Target, an ArsR/SmtB family metalloregulatory transcription factor from Nicoliella spurrieriana: MLSNINRLKILYLLDGQALSVNQIAEAIQLEQSAVSHQLKILRDFQLVNVNQVGKNKEYQVDDPHIFDIINEAVEHSDHVMRGVEHGK

Starting binder, a three-helix miniprotein of 89 residues: DDLEEILYLLFGNEEAMKMLAELIREIKSMRKAMEKAIKNLSEEERKEIERMYRERAREIIRNFLRSVIEVLEEEEKEEGEEEEEEEEQ

Predicted complex (target, then binder):
Amino acid sequence: MLSNINRLKILYLLDGQALSVNQIAEAIQLEQSAVSHQLKILRDFQLVNVNQVGKNKEYQVDDPHIFDIINEAVEHSDHVMRGVEHGK
Amino acid sequence: DDLEEILYLLFGNEEAMKMLAELIREIKSMRKAMEKAIKNLSEEERKEIERMYRERAREIIRNFLRSVIEVLEEEEKEEGEEEEEEEEQ
Repeated sequence: MLSNINRLKILYLLDGQALSVNQIAEAIQLEQSAVSHQLKILRDFQLVNVNQVGKNKEYQVDDPHIFDIINEAVEHSDHVMRGVEHGK
Repeated sequence: DDLEEILYLLFGNEEAMKMLAELIREIKSMRKAMEKAIKNLSEEERKEIERMYRERAREIIRNFLRSVIEVLEEEEKEEGEEEEEEEEQ
């Protein structure tokens, strides 16, 4: 539960901007290690990108992949809706 | 399924998944309307309308994310205050 919320908060926070782990951690009130863990998961699923800015890494939403995911869900709506229905 | 796994990774909550279903219905309806609107248009006109669709879809998705976050935070609050919910109204 909390992990899902934190991932969503990170994605929402990164919409339209690139931030470091420290900035994200401060904004959503999490420890940097927890933020780094969530960012690794998001990066592995290609939902965020990372760039090296000096000594620091900055993360941002991978906009093309986010829209591709939603478009795919629309095209496969029966499959997605089945998952929602069985989730009860 | 990679798609279903990603969606559960992000929205692995029963209420959030219901909101996702409504988002999908909304995007699907808007996409159908866009496809009808561009059916007999030039390639240049189609590209402009498709750009507007993507811009609007992005805005709807951002508002959806904010709404899901608010719902999930509300549920955490309700779980901590459930014993007080019996009062008046």

The site is mostly helical. One part of the target offers L8, L11, Y12 and F45, bordered by the charged R7, K9 and D15. Another runs from D63 to V84, with nonpolar side chains such as I70, V74 and M81. Every structure and outcome here is computed rather than measured. Each mutant is built on the baseline, the best design so far, and compared with it.

I61, in the binder's third helix, rests against target I70. Is the I61W mutant predicted to be a stronger binder?

Result: Yes, much stronger, and it becomes the baseline. W61 keeps target I70 and adds I66. The broad indole ring probably covers more of this nonpolar patch than isoleucine can.

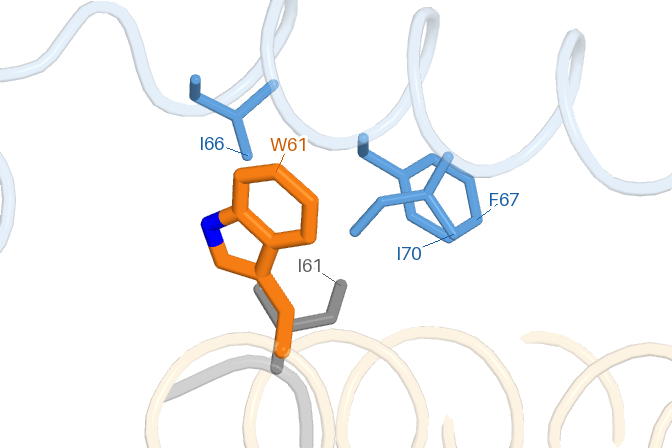
I61W beside target I66, F67 and I70, with the old side chain gray, the new one orange and target residues blue. Only one of the repeated predictions is pictured each time, with dashes for its possible hydrogen bonds; some don't hold up in repeat predictions, and the text doesn't count them.

Binder A21, in the second helix, meets target M81. How would modelled binding shift with A21M?

Result: It would likely weaken. M21 finds no lasting partner, and elsewhere binder I27 leaves target I70 and the salt bridge from binder R58 to target D15 disappears. Methionine may sit poorly here and disturb the neighboring fit.

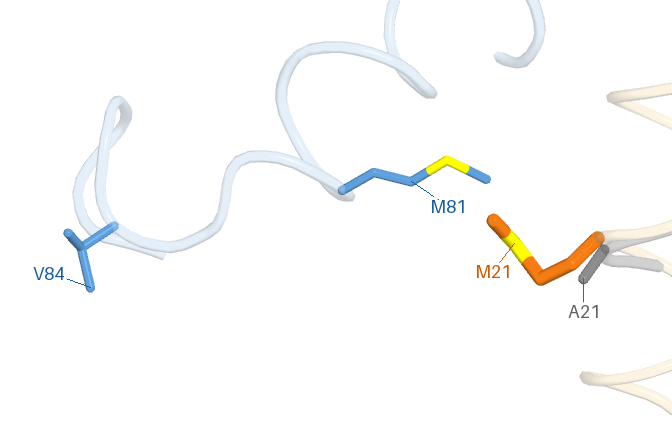
A21M with target M81 and V84.

Binder E4, in the first helix, grazes target H79. Binder E73, in the third, lies against target I5 and forms a salt bridge with K9. Is E4K/E73D expected to bind better or worse than the baseline?

Result: Worse. K4 has no stable contact, while the shorter D73 keeps the salt bridge but gives up its packing against target I5 and K9. Either loss could matter.

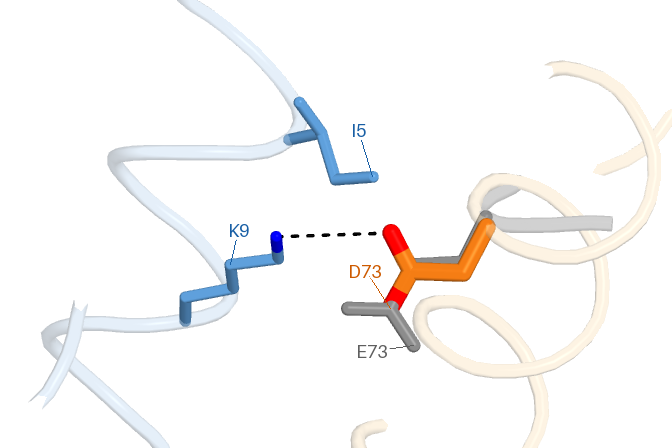
E73D with target I5 and K9.

L7, in the binder's first helix, only brushes target I69. Does L7G weaken or strengthen predicted binding?

Result: It weakens it greatly, and the binder has no reliable placement on the target. So light a contact hardly explains this. Leucine may support the binder's own packing, and glycine also tends to destabilize helices.

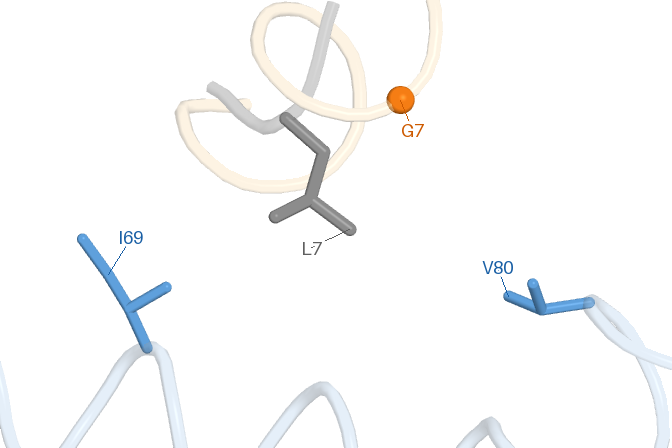
L7G with target I69 and V80.

D1, at the binder's loop-like tip, has no lasting contact with the target. In which direction does D1N push computed binding?

Result: It stays about level, and the baseline is kept. N1 finds no partner either, so the charge here seems to matter little in this design.

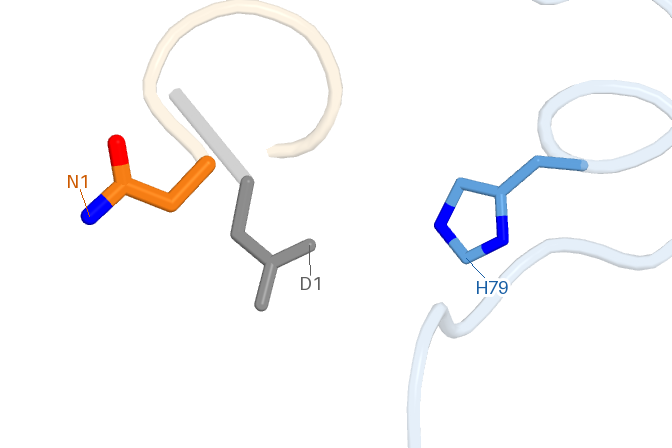
D1N with target H79.

Binder E4 still lightly touches target H79. Is E4K, taken alone, predicted to make a stronger binder?

Result: No, a weaker one. K4 makes no regular contact, and a positive charge may suit the histidine's surroundings less well than a negative one. E4K could therefore account for the decline of E4K/E73D, leaving the effect of E73D unsettled.

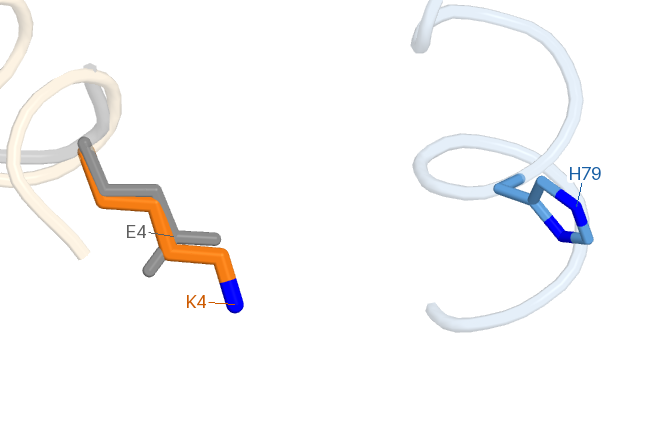
E4K with target H79.

R58, in the binder's third helix, forms salt bridges with target D15 and D63 and lies along I66 and F67. How would R58V shift modelled binding?

Result: It would probably weaken. V58 keeps only a glancing touch on target F67. Short, branched valine seems to surrender the salt bridges without the reach to pack in their place, and it is also a poorer helix former.

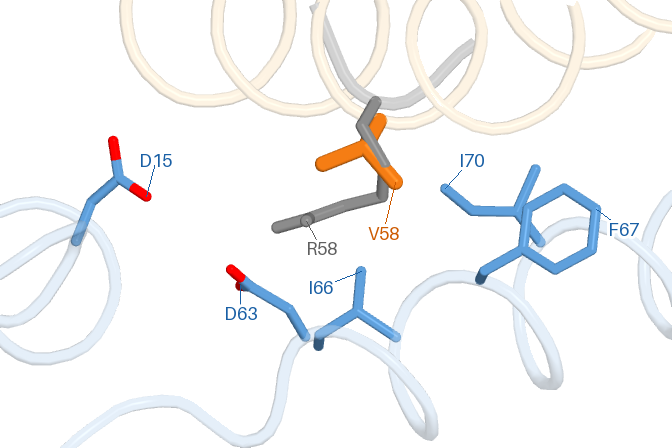
R58V with target D15, D63, I66, F67 and I70.

In the binder's third helix, R62 lies against target Y12 and pairs with D15, while E76 touches target L2. Should R62Y/E76I bind better or worse than the baseline in the model?

Result: Far worse, with no dependable pose. Tyrosine cannot supply the charge that pairs with target D15, and isoleucine makes the helix's polar end greasier. The two effects cannot be separated.

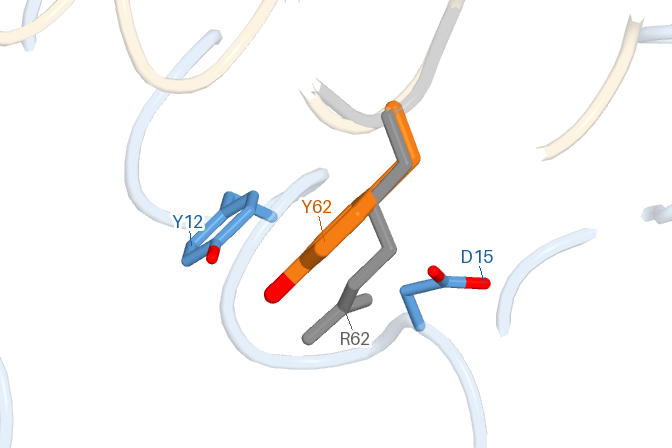
R62Y, laid onto the baseline's pose, with target Y12 and D15.

Binder R58 retains its salt bridges to target D15 and D63 and its packing on I66 and F67. Does R58M weaken or strengthen expected binding?

Result: It strengthens it, and R58M joins I61W in the baseline. M58 packs against target D63, I66 and F67 with no salt bridge at all. Set beside valine, this suggests that the position needs length more than charge: methionine reaches the nonpolar patch without a charged group to strip of water.

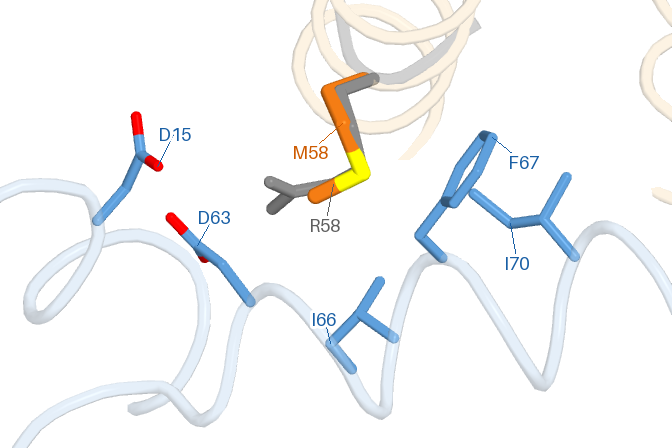
R58M with target D15, D63, I66, F67 and I70.

Binder I24, in the second helix, sits against target A73 and V80, and binder A57, in the third, skims F67 and I70. Which way does I24L/A57G push predicted binding?

Result: Sharply downward, and no credible pose emerges. Leucine's different branching may spoil a close fit, or glycine may loosen the third helix. Neither is tested alone.

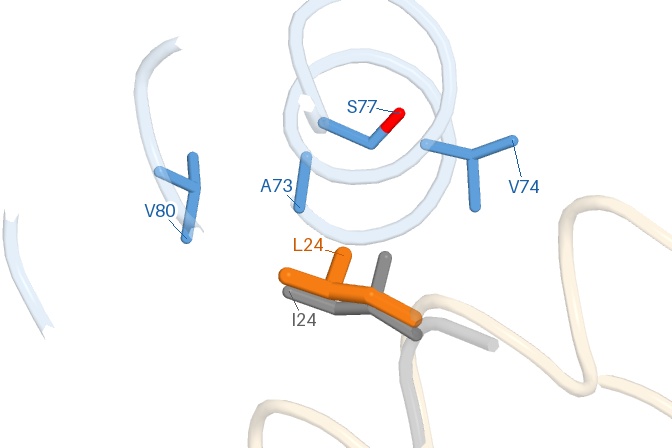
I24L, laid onto the baseline's pose, with target A73, V74, S77 and V80.

K28, in the binder's second helix, lies on target V74 and hydrogen bonds to S77. Is the K28R mutant computed to bind more strongly?

Result: No, it binds about as well and is not kept. R28 holds target V74, reaches M81 and exchanges the hydrogen bond for a salt bridge with D78. Meanwhile binder M17, A21 and I24 lose contacts with target V84, M81 and V80, respectively, so gains and losses may cancel.

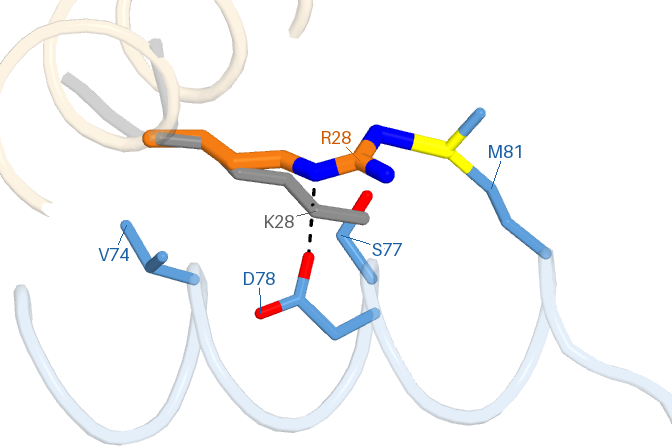
K28R with target V74, S77, D78 and M81.

Binder L3, in the first helix, packs against target E72 and A73, while binder R25, in the second, just reaches M81. How would predicted binding respond to L3N/R25K?

Result: It would likely weaken. N3 touches target I69 and hydrogen bonds to E72 but leaves A73, and K25 has no consistent partner. A hydrogen bond may be poor compensation for leucine's nonpolar surface, though R25K could share the blame.

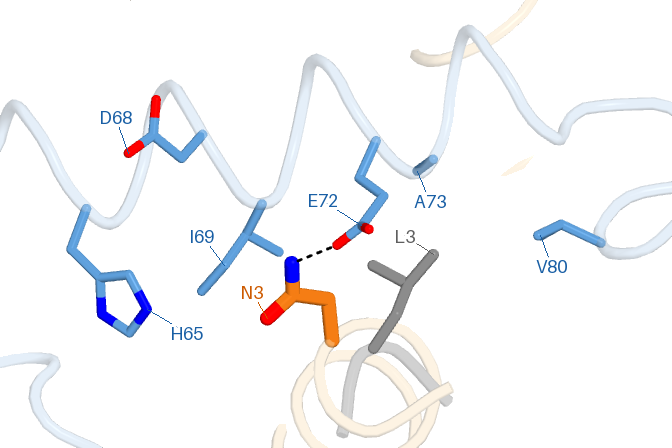
L3N with target residues including I69, E72 and A73.

In the present baseline, binder L7 rests on target V80. Would L7S be expected to bind better or worse?

Result: Far worse. S7 keeps no hold on the target, and binder I24 also slips off target V80. Since glycine and serine both fare badly, the position probably needs nonpolar bulk, along with leucine's preference for helices.

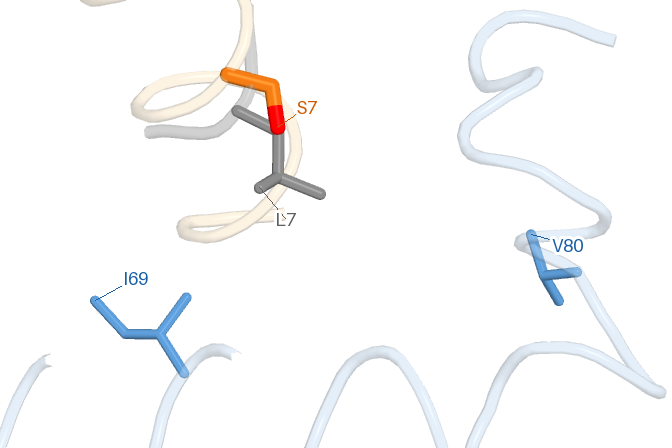
L7S with target I69 and V80.

Binder E4 now hydrogen bonds to target H79, and binder A21 touches M81. Does E4W/A21I weaken or strengthen modelled binding?

Result: Neither; it holds roughly steady, and the baseline stands. W4 trades the hydrogen bond for packing on target V80, G83 and V84, while I21 touches both M81 and V84. Larger nonpolar residues can apparently fit at both positions, but the added contacts bring no net gain, and one mutation may offset the other.

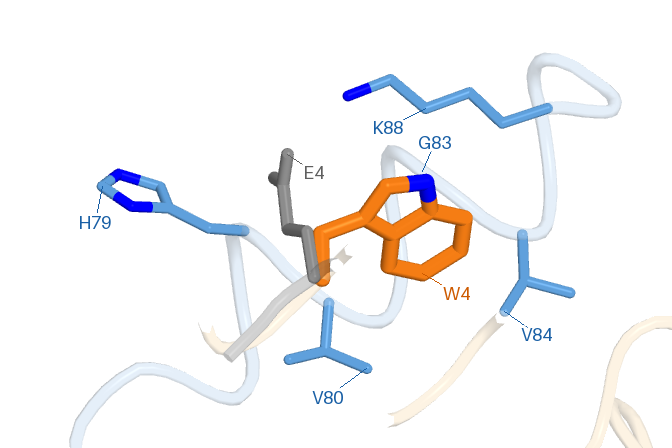
E4W with target H79, V80, G83, V84 and K88.

Binder L9, in the first helix, nestles among target R7, I41 and F45, with a backbone hydrogen bond to R7. Binder R66, in the third, lies on target Y12. In which direction does L9Y/R66F move computed binding?

Result: Steeply downward, leaving no trustworthy pose. Tyrosine may be too large and polar for leucine's niche, or a rigid phenyl ring may be a poor substitute for arginine beside target Y12.

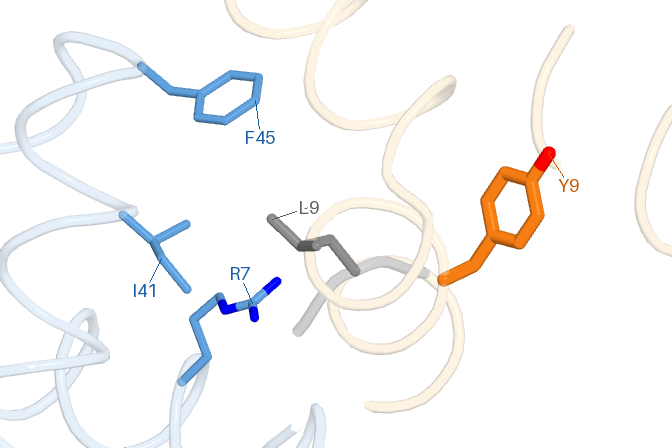
L9Y with target R7, I41 and F45.

Binder K18, in the second helix, has no regular target contact, and binder L72, in the third, packs against target I5. Is K18R/L72V predicted to be a stronger binder?

Result: No, a much weaker one, whose position on the target is uncertain. Valine's shorter reach and lower helix propensity are plausible causes, but K18R cannot be excluded, and the contacts do little to explain so large a drop.

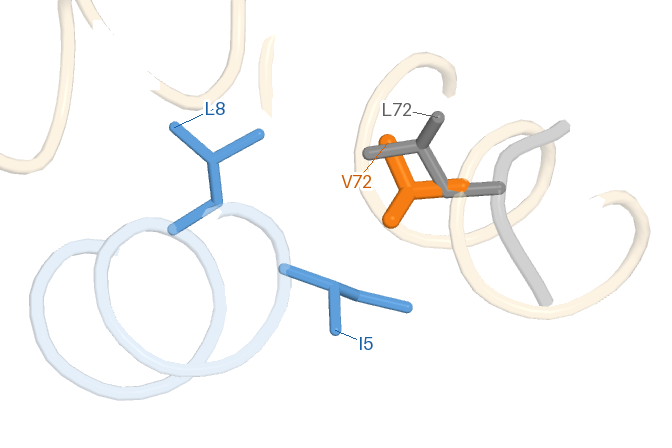
L72V, laid onto the baseline's pose, with target I5 and L8.

Binder E4 hydrogen bonds to target H79, while L23, in the binder's second helix, has no stable contact with the target. How would E4M/L23F shift expected binding?

Result: It would probably strengthen, and both mutations enter the baseline. M4 lies against target H79, V80 and G83, and F23 reaches I70, which binder W61 also covers. Binder D1 now packs on and hydrogen bonds to target H79. Extra nonpolar coverage is a likely reason, though neither mutation can take the credit alone.

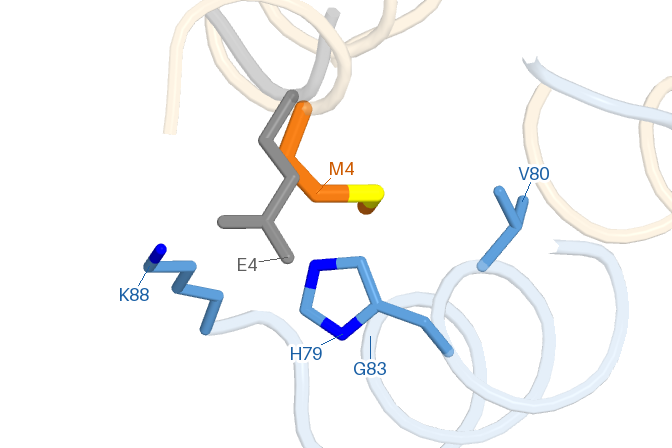
E4M with target H79, V80, G83 and K88.

The best design overall carries E4M/L23F/R58M/I61W and is predicted to bind far better than the starting binder, with a confidently modelled interface.

Final binder: DDLMEILYLLFGNEEAMKMLAEFIREIKSMRKAMEKAIKNLSEEERKEIERMYRERAMEIWRNFLRSVIEVLEEEEKEEGEEEEEEEEQ

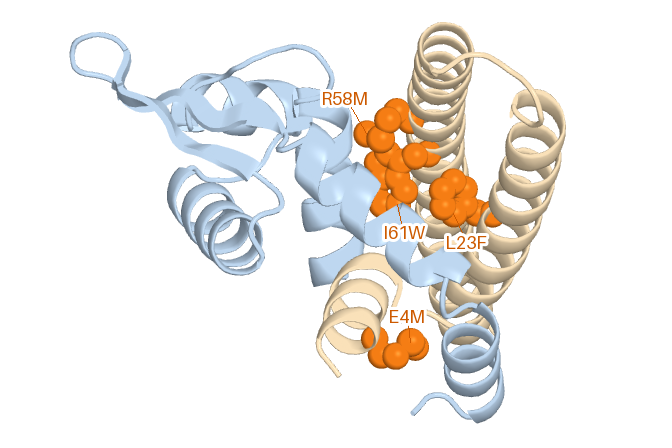
The final complex, with the target pale blue, the binder pale orange and the side chains that differ from the start as orange spheres.

For this target, the predictions favor generous nonpolar coverage of I66, F67 and I70. The clearest evidence is for a large aromatic at binder position 61 and a long, uncharged side chain at 58. Methionine at 4, facing target H79 and V80, and phenylalanine at 23, facing target I70, are favored as a pair. Binder position 7 needs a bulky hydrophobic residue such as leucine beside target V80.

The predictions also support keeping binder L3 and I24 against target A73, binder L9 against target I41 and F45, binder L72 against target I5, and binder R62 and R66 by target D15 and Y12, although these are tested only in double mutants. Binder position 28 accepts lysine or arginine, and position 1 accepts asparagine while it is out of contact. The changes to avoid are glycine or serine at binder position 7, valine at 58, lysine at 4 and methionine at 21. Side chains that reach the target's nonpolar surface appear to count for more here than an extra salt bridge.